Changing a minibinder against UmuD, mutant by mutant

The target, error-prone repair protein UmuD from Methyloglobulus sp. (possibly one domain of it): MKAEFFQPENTNPFKLPLFESKVPCGFPSPCEPHIKKRLNAHDYLVDQEDATYFVSVCGLSLVDMGILPGDIAVVNKALAMEAKIGNVVLAVIDGEFTLKILTLGEDGFPLLQVANQDMQPIQIKEGMDFQIWGVVTGIFRRL

The starting 71-residue binder: MEIEVEEVTRTKGGVLYRARVKYVDDDGRVYLSPPFFFVKLRPLSREEAEEYVRRKMPSFLRIAKRFLRRQ

Modelled complex:
Amino acid sequence: MKAEFFQPENTNPFKLPLFESKVPCGFPSPCEPHIKKRLNAHDYLVDQEDATYFVSVCGLSLVDMGILPGDIAVVNKALAMEAKIGNVVLAVIDGEFTLKILTLGEDGFPLLQVANQDMQPIQIKEGMDFQIWGVVTGIFRRL
Amino acid sequence: MEIEVEEVTRTKGGVLYRARVKYVDDDGRVYLSPPFFFVKLRPLSREEAEEYVRRKMPSFLRIAKRFLRRQ
Repeated sequence: MKAEFFQPENTNPFKLPLFESKVPCGFPSPCEPHIKKRLNAHDYLVDQEDATYFVSVCGLSLVDMGILPGDIAVVNKALAMEAKIGNVVLAVIDGEFTLKILTLGEDGFPLLQVANQDMQPIQIKEGMDFQIWGVVTGIFRRL
Repeated sequence: MEIEVEEVTRTKGGVLYRARVKYVDDDGRVYLSPPFFFVKLRPLSREEAEEYVRRKMPSFLRIAKRFLRRQ
């Protein structure tokens, strides 16, 4: 399965309104939206443009945290050396790209965790190796 | 080609290493690899750890060529 990589390009610097009040998702409640500040989606999602690329999601390993096939992951490669426990990482293991949650197993070694009750995490142990290509710092989806 | 390798942690299950490789292509561009992690059952000397990384580099470069298309 082929991963698609894209570099972000900010050719439109426009900012769009951000409502100060949060809109309920569920039972309606009275609210009066007003604009406190404005956002550019590129600037919100991309911190280090030269170190960032977009990667299409093509698997189910993180579906239980709301990351779905067809989503675009925002991957910052400058954070790869500094990846922390709890980060979602773009990893390579056995020659294949995958999105996993970087955690620690019982032995204190990395456990590449999933968010899918039908899938198993990968415990790193002797004889195994893997790469971290970057930290996923955002997700976006077009409906 | 420069190999940076360091011990990250030691447990009863072994030693975790993190490595990074810096190399220069034919056009003089400097390329810095993603961090590469591996586990060994015992501590390695620096020379042993670098040798392990050198053995694994062809696999890494094959993946990079497939997805990053650098010649």

The site centred on the target's F130–W133 strand, which paired with the binder's backbone at P35 and F37. The binder's sheet also covered target F109, P110 and M81, while its helix lay against target F5, F97 and W133. All structures and outcomes here were computed, and nothing was measured in a lab.

The first mutant was P35M/V39I. Binder P35 sat against target A80, M81 and I132, and V39 against target F109, K125 and E126. Predicted binding was weaker than for the start. I39 reached target I124 as well, but M35 kept only the backbone bond to I132 and lost the packing there. Proline's compact ring may have suited that spot better, though the two changes were not separated.

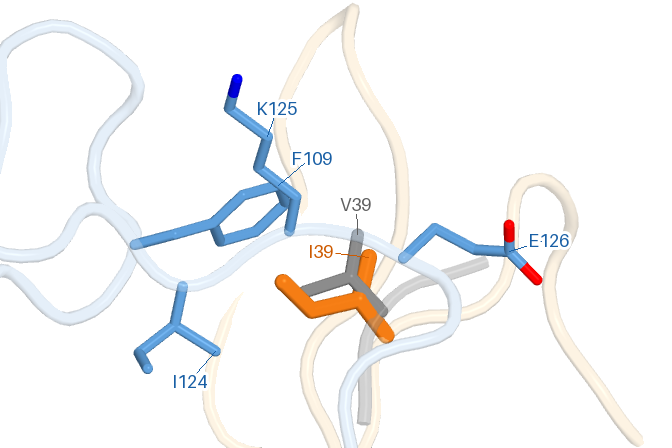
V39I with target F109, I124, K125 and E126, showing the old side chain in gray, the new one in orange and the target in blue. In every panel, a dashed line is a polar contact in that particular model; the text counts only contacts that most of the models share.

K56N/F60V changed the binder's helix, where K56 formed a salt bridge with target D129 and F60 leaned on target Q131. The modelled interaction got far weaker, and no reliable docking arrangement emerged. Asparagine is short and neutral, so losing the charge pair was a plausible cause, perhaps compounded by the smaller side chain at 60.

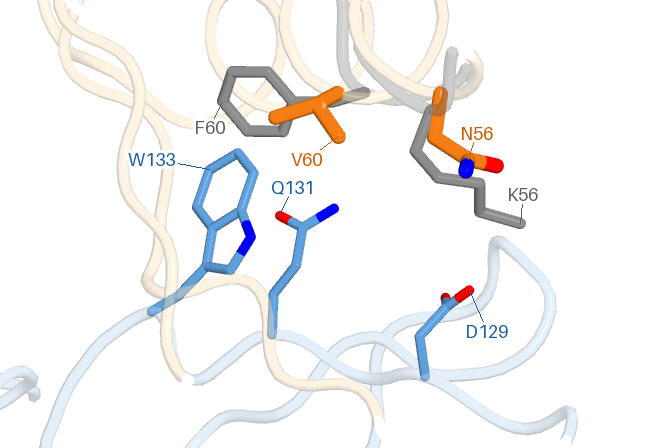
F60V and K56N overlaid on the earlier design's pose, with target D129, Q131 and W133.

In G14Y/P35V/F37W, binder G14 had only grazed target F109, P35 lay on target A80, M81 and I132, and F37 rested on target F130 and I132. This set was predicted to be very harmful. The complex could not be placed with confidence, possibly because altering both strand-pairing residues disturbed the fit, and tryptophan needs more room than phenylalanine.

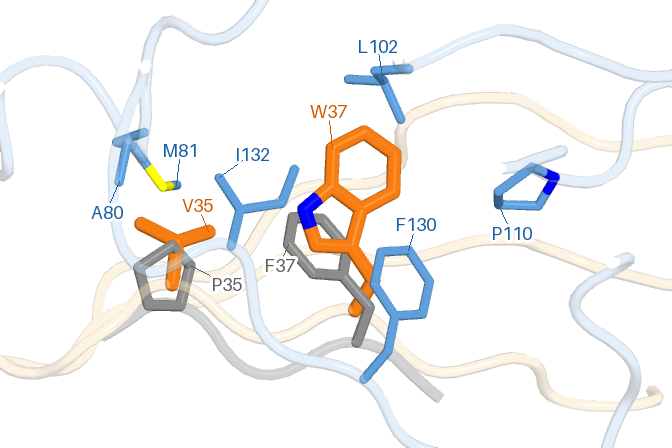
P35V and F37W with target A80, M81, L102, P110, F130 and I132.

Next came V39I/L41K, at the binder valine touching target F109, K125 and E126 and the leucine touching E126. Predicted affinity was higher, and this became the running best. I39 again extended to target I124, probably filling more of a hydrophobic patch, while K41 put a positive charge by the acidic E126 without a steady salt bridge. Either could have helped, and the result made P35M the likelier problem in the first mutant.

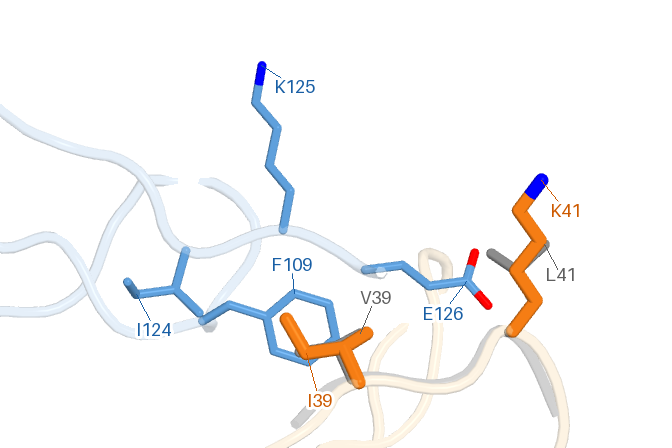
V39I and L41K with target F109, I124, K125 and E126.

R18V/I39Q/A64W replaced binder residues that touched target M81, the F109/I124 patch and W133, respectively. Predicted binding was much weaker than for the running best, with no dependable model of the complex. A polar glutamine on that greasy patch was one suspect, and valine would also lack arginine's reach toward M81.

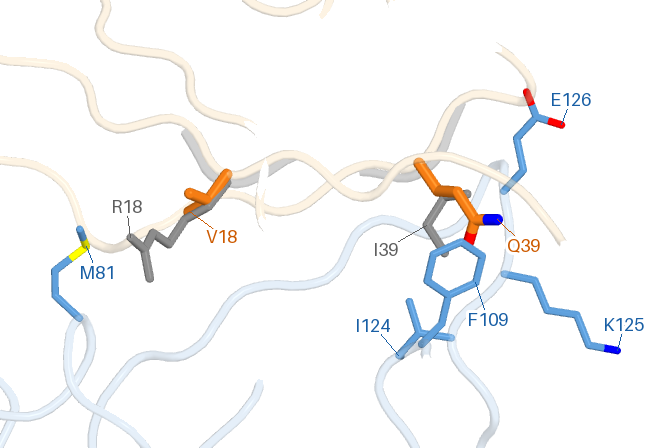
I39Q and R18V overlaid on the earlier design's pose, with target M81, F109, I124, K125 and E126.

For V15E/A64V, binder V15 had been at the fringe of target F109 and A64 against target W133. The mutant was inferior by the score. Both new residues kept those contacts, and binder F60 lost a contact with target D129, which explained little. Valine is a poor helix former and glutamate a poorer strand former than valine, so the cost may have lain within the binder.

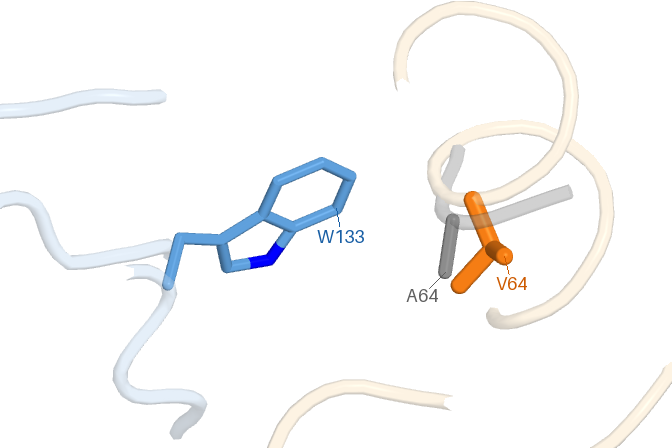
A64V beside target W133.

T9E/K41E introduced acids where binder T9 lay on target F109 and K41 on target E126. Predicted affinity was far lower, and the binder found no convincing placement. Repulsion seemed likely, since E41 would face E126 and E9 would sit on an aromatic ring not far from target D107.

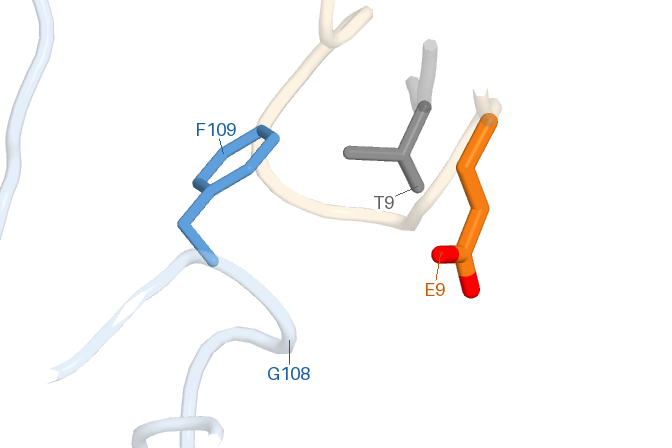
T9E with target G108 and F109.

G14S/A64W enlarged the binder glycine that skimmed target F109 and the alanine beside target W133. The pair was predicted to be harmless but about neutral, and was not kept. S14 settled on F109, W64 lay against W133, and binder K41 formed a salt bridge with target E126, all without a clear gain. Position 64 evidently could hold a large ring, which pointed suspicion in R18V/I39Q/A64W toward the other two changes.

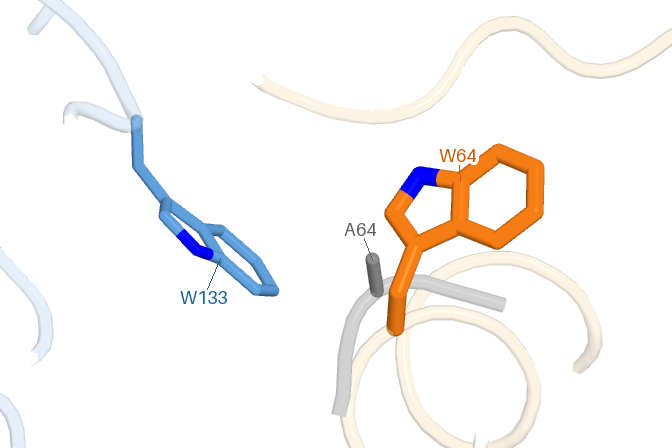
A64W beside target W133.

The next mutant was G13H/E48Q/F60I. Binder G13 hardly met target F109, E48 had no lasting target contact, and F60 touched target D129 and made a backbone hydrogen bond with Q131. The modelled interaction got stronger, making this the running best. H13 lay against target D107, and binder T11 regained a hydrogen bond to the D107 backbone, while I60 only brushed Q131. A better-seated loop, or one less negative charge near an acidic site, could have been responsible. The ring at 60 appeared dispensable, strengthening the case against K56N earlier.

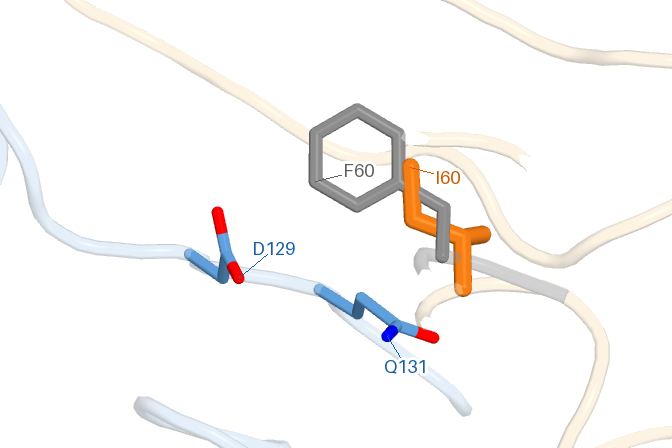
F60I with target D129 and Q131.

F36L/I63T/F67L shrank three binder side chains. F36 had touched target Q131, I63 target G95, F97 and W133, and F67 target F5, Y53 and W133. Predicted binding was stronger, and all three were carried into the running best. L36 stayed on Q131, T63 kept only G95, and L67 lay on target V92 and F97. Binder A64 packed against W133, and hydrogen bonds appeared from binder R66 to the target G95 backbone and between P34 and Q131. Less bulk perhaps let the helix seat more snugly.

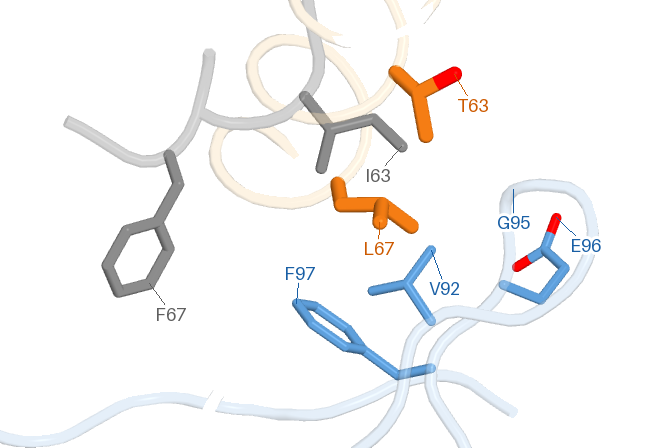
F67L and I63T with target V92, G95, E96 and F97, the old binder overlaid on the new pose.

With V8L/T9A/F37Q, binder V8 had no steady partner, T9 rested on target F109, and F37 on target F130 and I132. These changes were predicted to be harmful. L8 stayed clear of the target and A9 scarcely reached F109. Q37 preserved the backbone bond and contact with F130 but lost I132. Thinner hydrophobic packing was the likely cost.

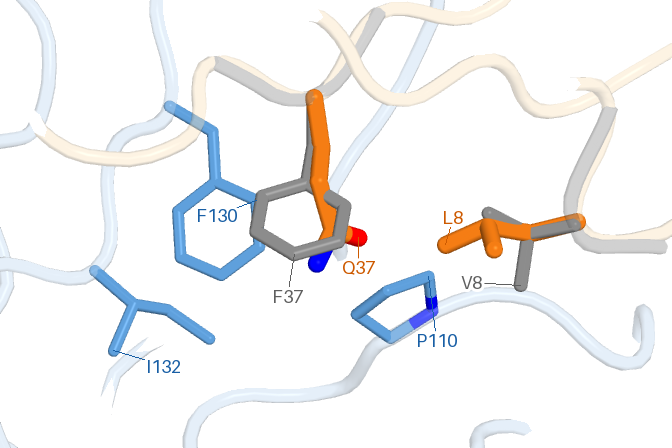
F37Q and V8L with target P110, F130 and I132.

F37Q/S59E/L67F involved the same binder phenylalanine on target F130 and I132, a serine with no regular target contact, and the leucine on target V92 and F97. Predicted affinity came out lower. Q37 again missed I132, and E59 sat near the like charge of target D129. F67 reached target F5, Y53, F97 and W133, but the T11 and P34 hydrogen bonds were lost. Any of the three changes could have contributed, although both Q37 mutants suggested a preference for phenylalanine there.

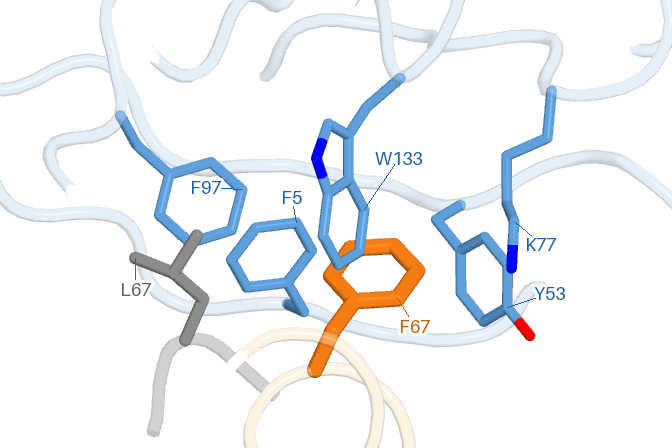
L67F with target F5, Y53, K77, F97 and W133, the old binder overlaid on the new pose.

In R20F/L68F/R70E, binder R20 had contacted target M81 and L68 target W133, while R70 just skirted target K2. The modelled interaction got weaker. F20 stayed on M81, F68 left W133 for target Y53, and E70 lightly touched target Q7. Binder R66 also lost its salt bridge with target E96, so the end of the helix may have been nudged out of place.

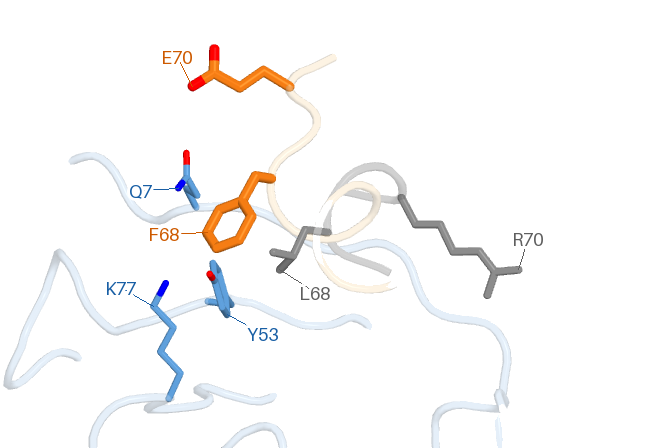
L68F and R70E with target Q7, Y53 and K77, the old binder overlaid on the new pose.

G14P/R20I/P34N changed the binder glycine near target F109, the arginine on target M81, and the proline that lay on target W133 and made a backbone bond with Q131. Predicted binding was far weaker, leaving no trustworthy bound structure. Proline at 14 could have distorted the start of a strand, and removing it at 34 could have loosened the loop entering the strand pairing.

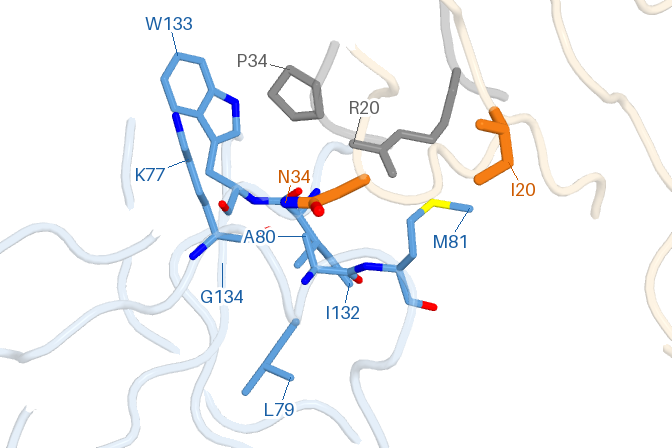
P34N and R20I overlaid on the earlier design's pose, with target K77, L79, A80, M81, I132, W133 and G134.

L16K/F37Y/L67D made three hydrophobic binder positions more polar. L16 had covered target F109 and P110, F37 target F130 and I132, and L67 target V92 and F97. The mutant was far inferior by the score. The binder shifted, with K16 pairing with target D107, D67 with target K77, and Y37 leaving I132 for F109 and P110. Binder T9 and T11 came off F109. The new salt bridges apparently could not repay the lost packing.

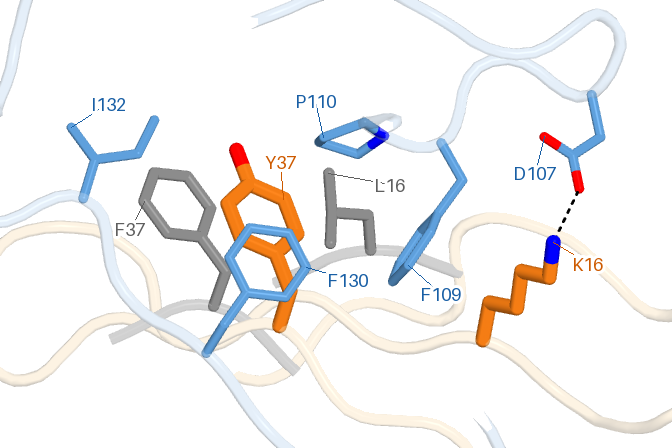
F37Y and L16K with target D107, F109, P110, F130 and I132.

In V15A/K40Y/R66K, binder V15 and K40 were only marginally in touch with target F109 and E126, whereas R66 bonded to the target G95 backbone and formed a salt bridge with E96. Predicted affinity was lower. A15 and Y40 remained peripheral, K66 held no steady contact, and T11 lost its bond to target D107. Lysine probably could not reproduce the reach and multiple hydrogen bonds of arginine, though that change was not tested alone.

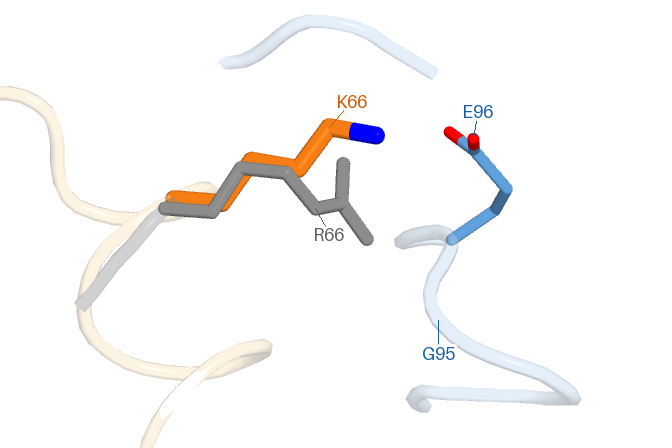
R66K with target G95 and E96.

The overall best was therefore the running best established by F36L/I63T/F67L. It carried G13H/F36L/V39I/L41K/E48Q/F60I/I63T/F67L, with a confidently modelled interface and much stronger predicted binding than the start.

Its sequence: MEIEVEEVTRTKHGVLYRARVKYVDDDGRVYLSPPLFFIKKRPLSREQAEEYVRRKMPSILRTAKRLLRRQ

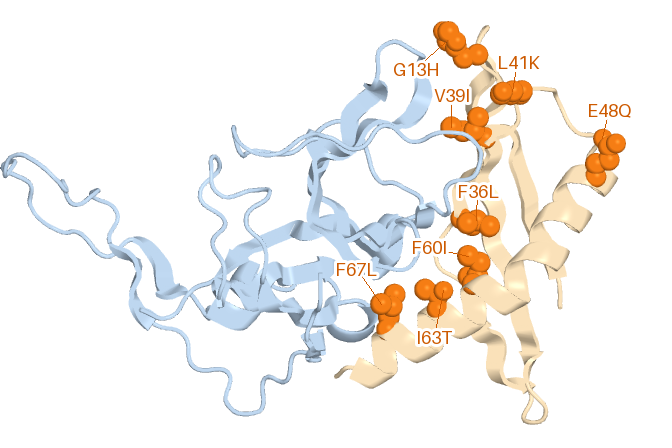
The whole final complex, with the target pale blue, the binder pale orange and side chains differing from the start as orange spheres.

Bearing in mind that changes always came in groups, the predictions favored keeping binder P34, P35 and F37 along the target's F130–W133 strand, with proline and phenylalanine both reaching I132. Target F109 was best covered by uncharged side chains at binder 9, 11 and 16, plus an isoleucine at 39 extending to I124. On the helix, the preferred set was a small threonine at 63 and leucines at 67 and 68, facing target G95, V92/F97 and W133 respectively.

Around that core, the predictions favored positive binder residues near the target's acids, with K56 at D129, R66 at E96 and K41 near E126, along with H13 by D107 and the arginines at 18 and 20 over M81. They disfavored mutants that put acids near E126 or D129, placed polar or charged groups at binder 16, 37, 39 or 67, or replaced either proline at 34 and 35.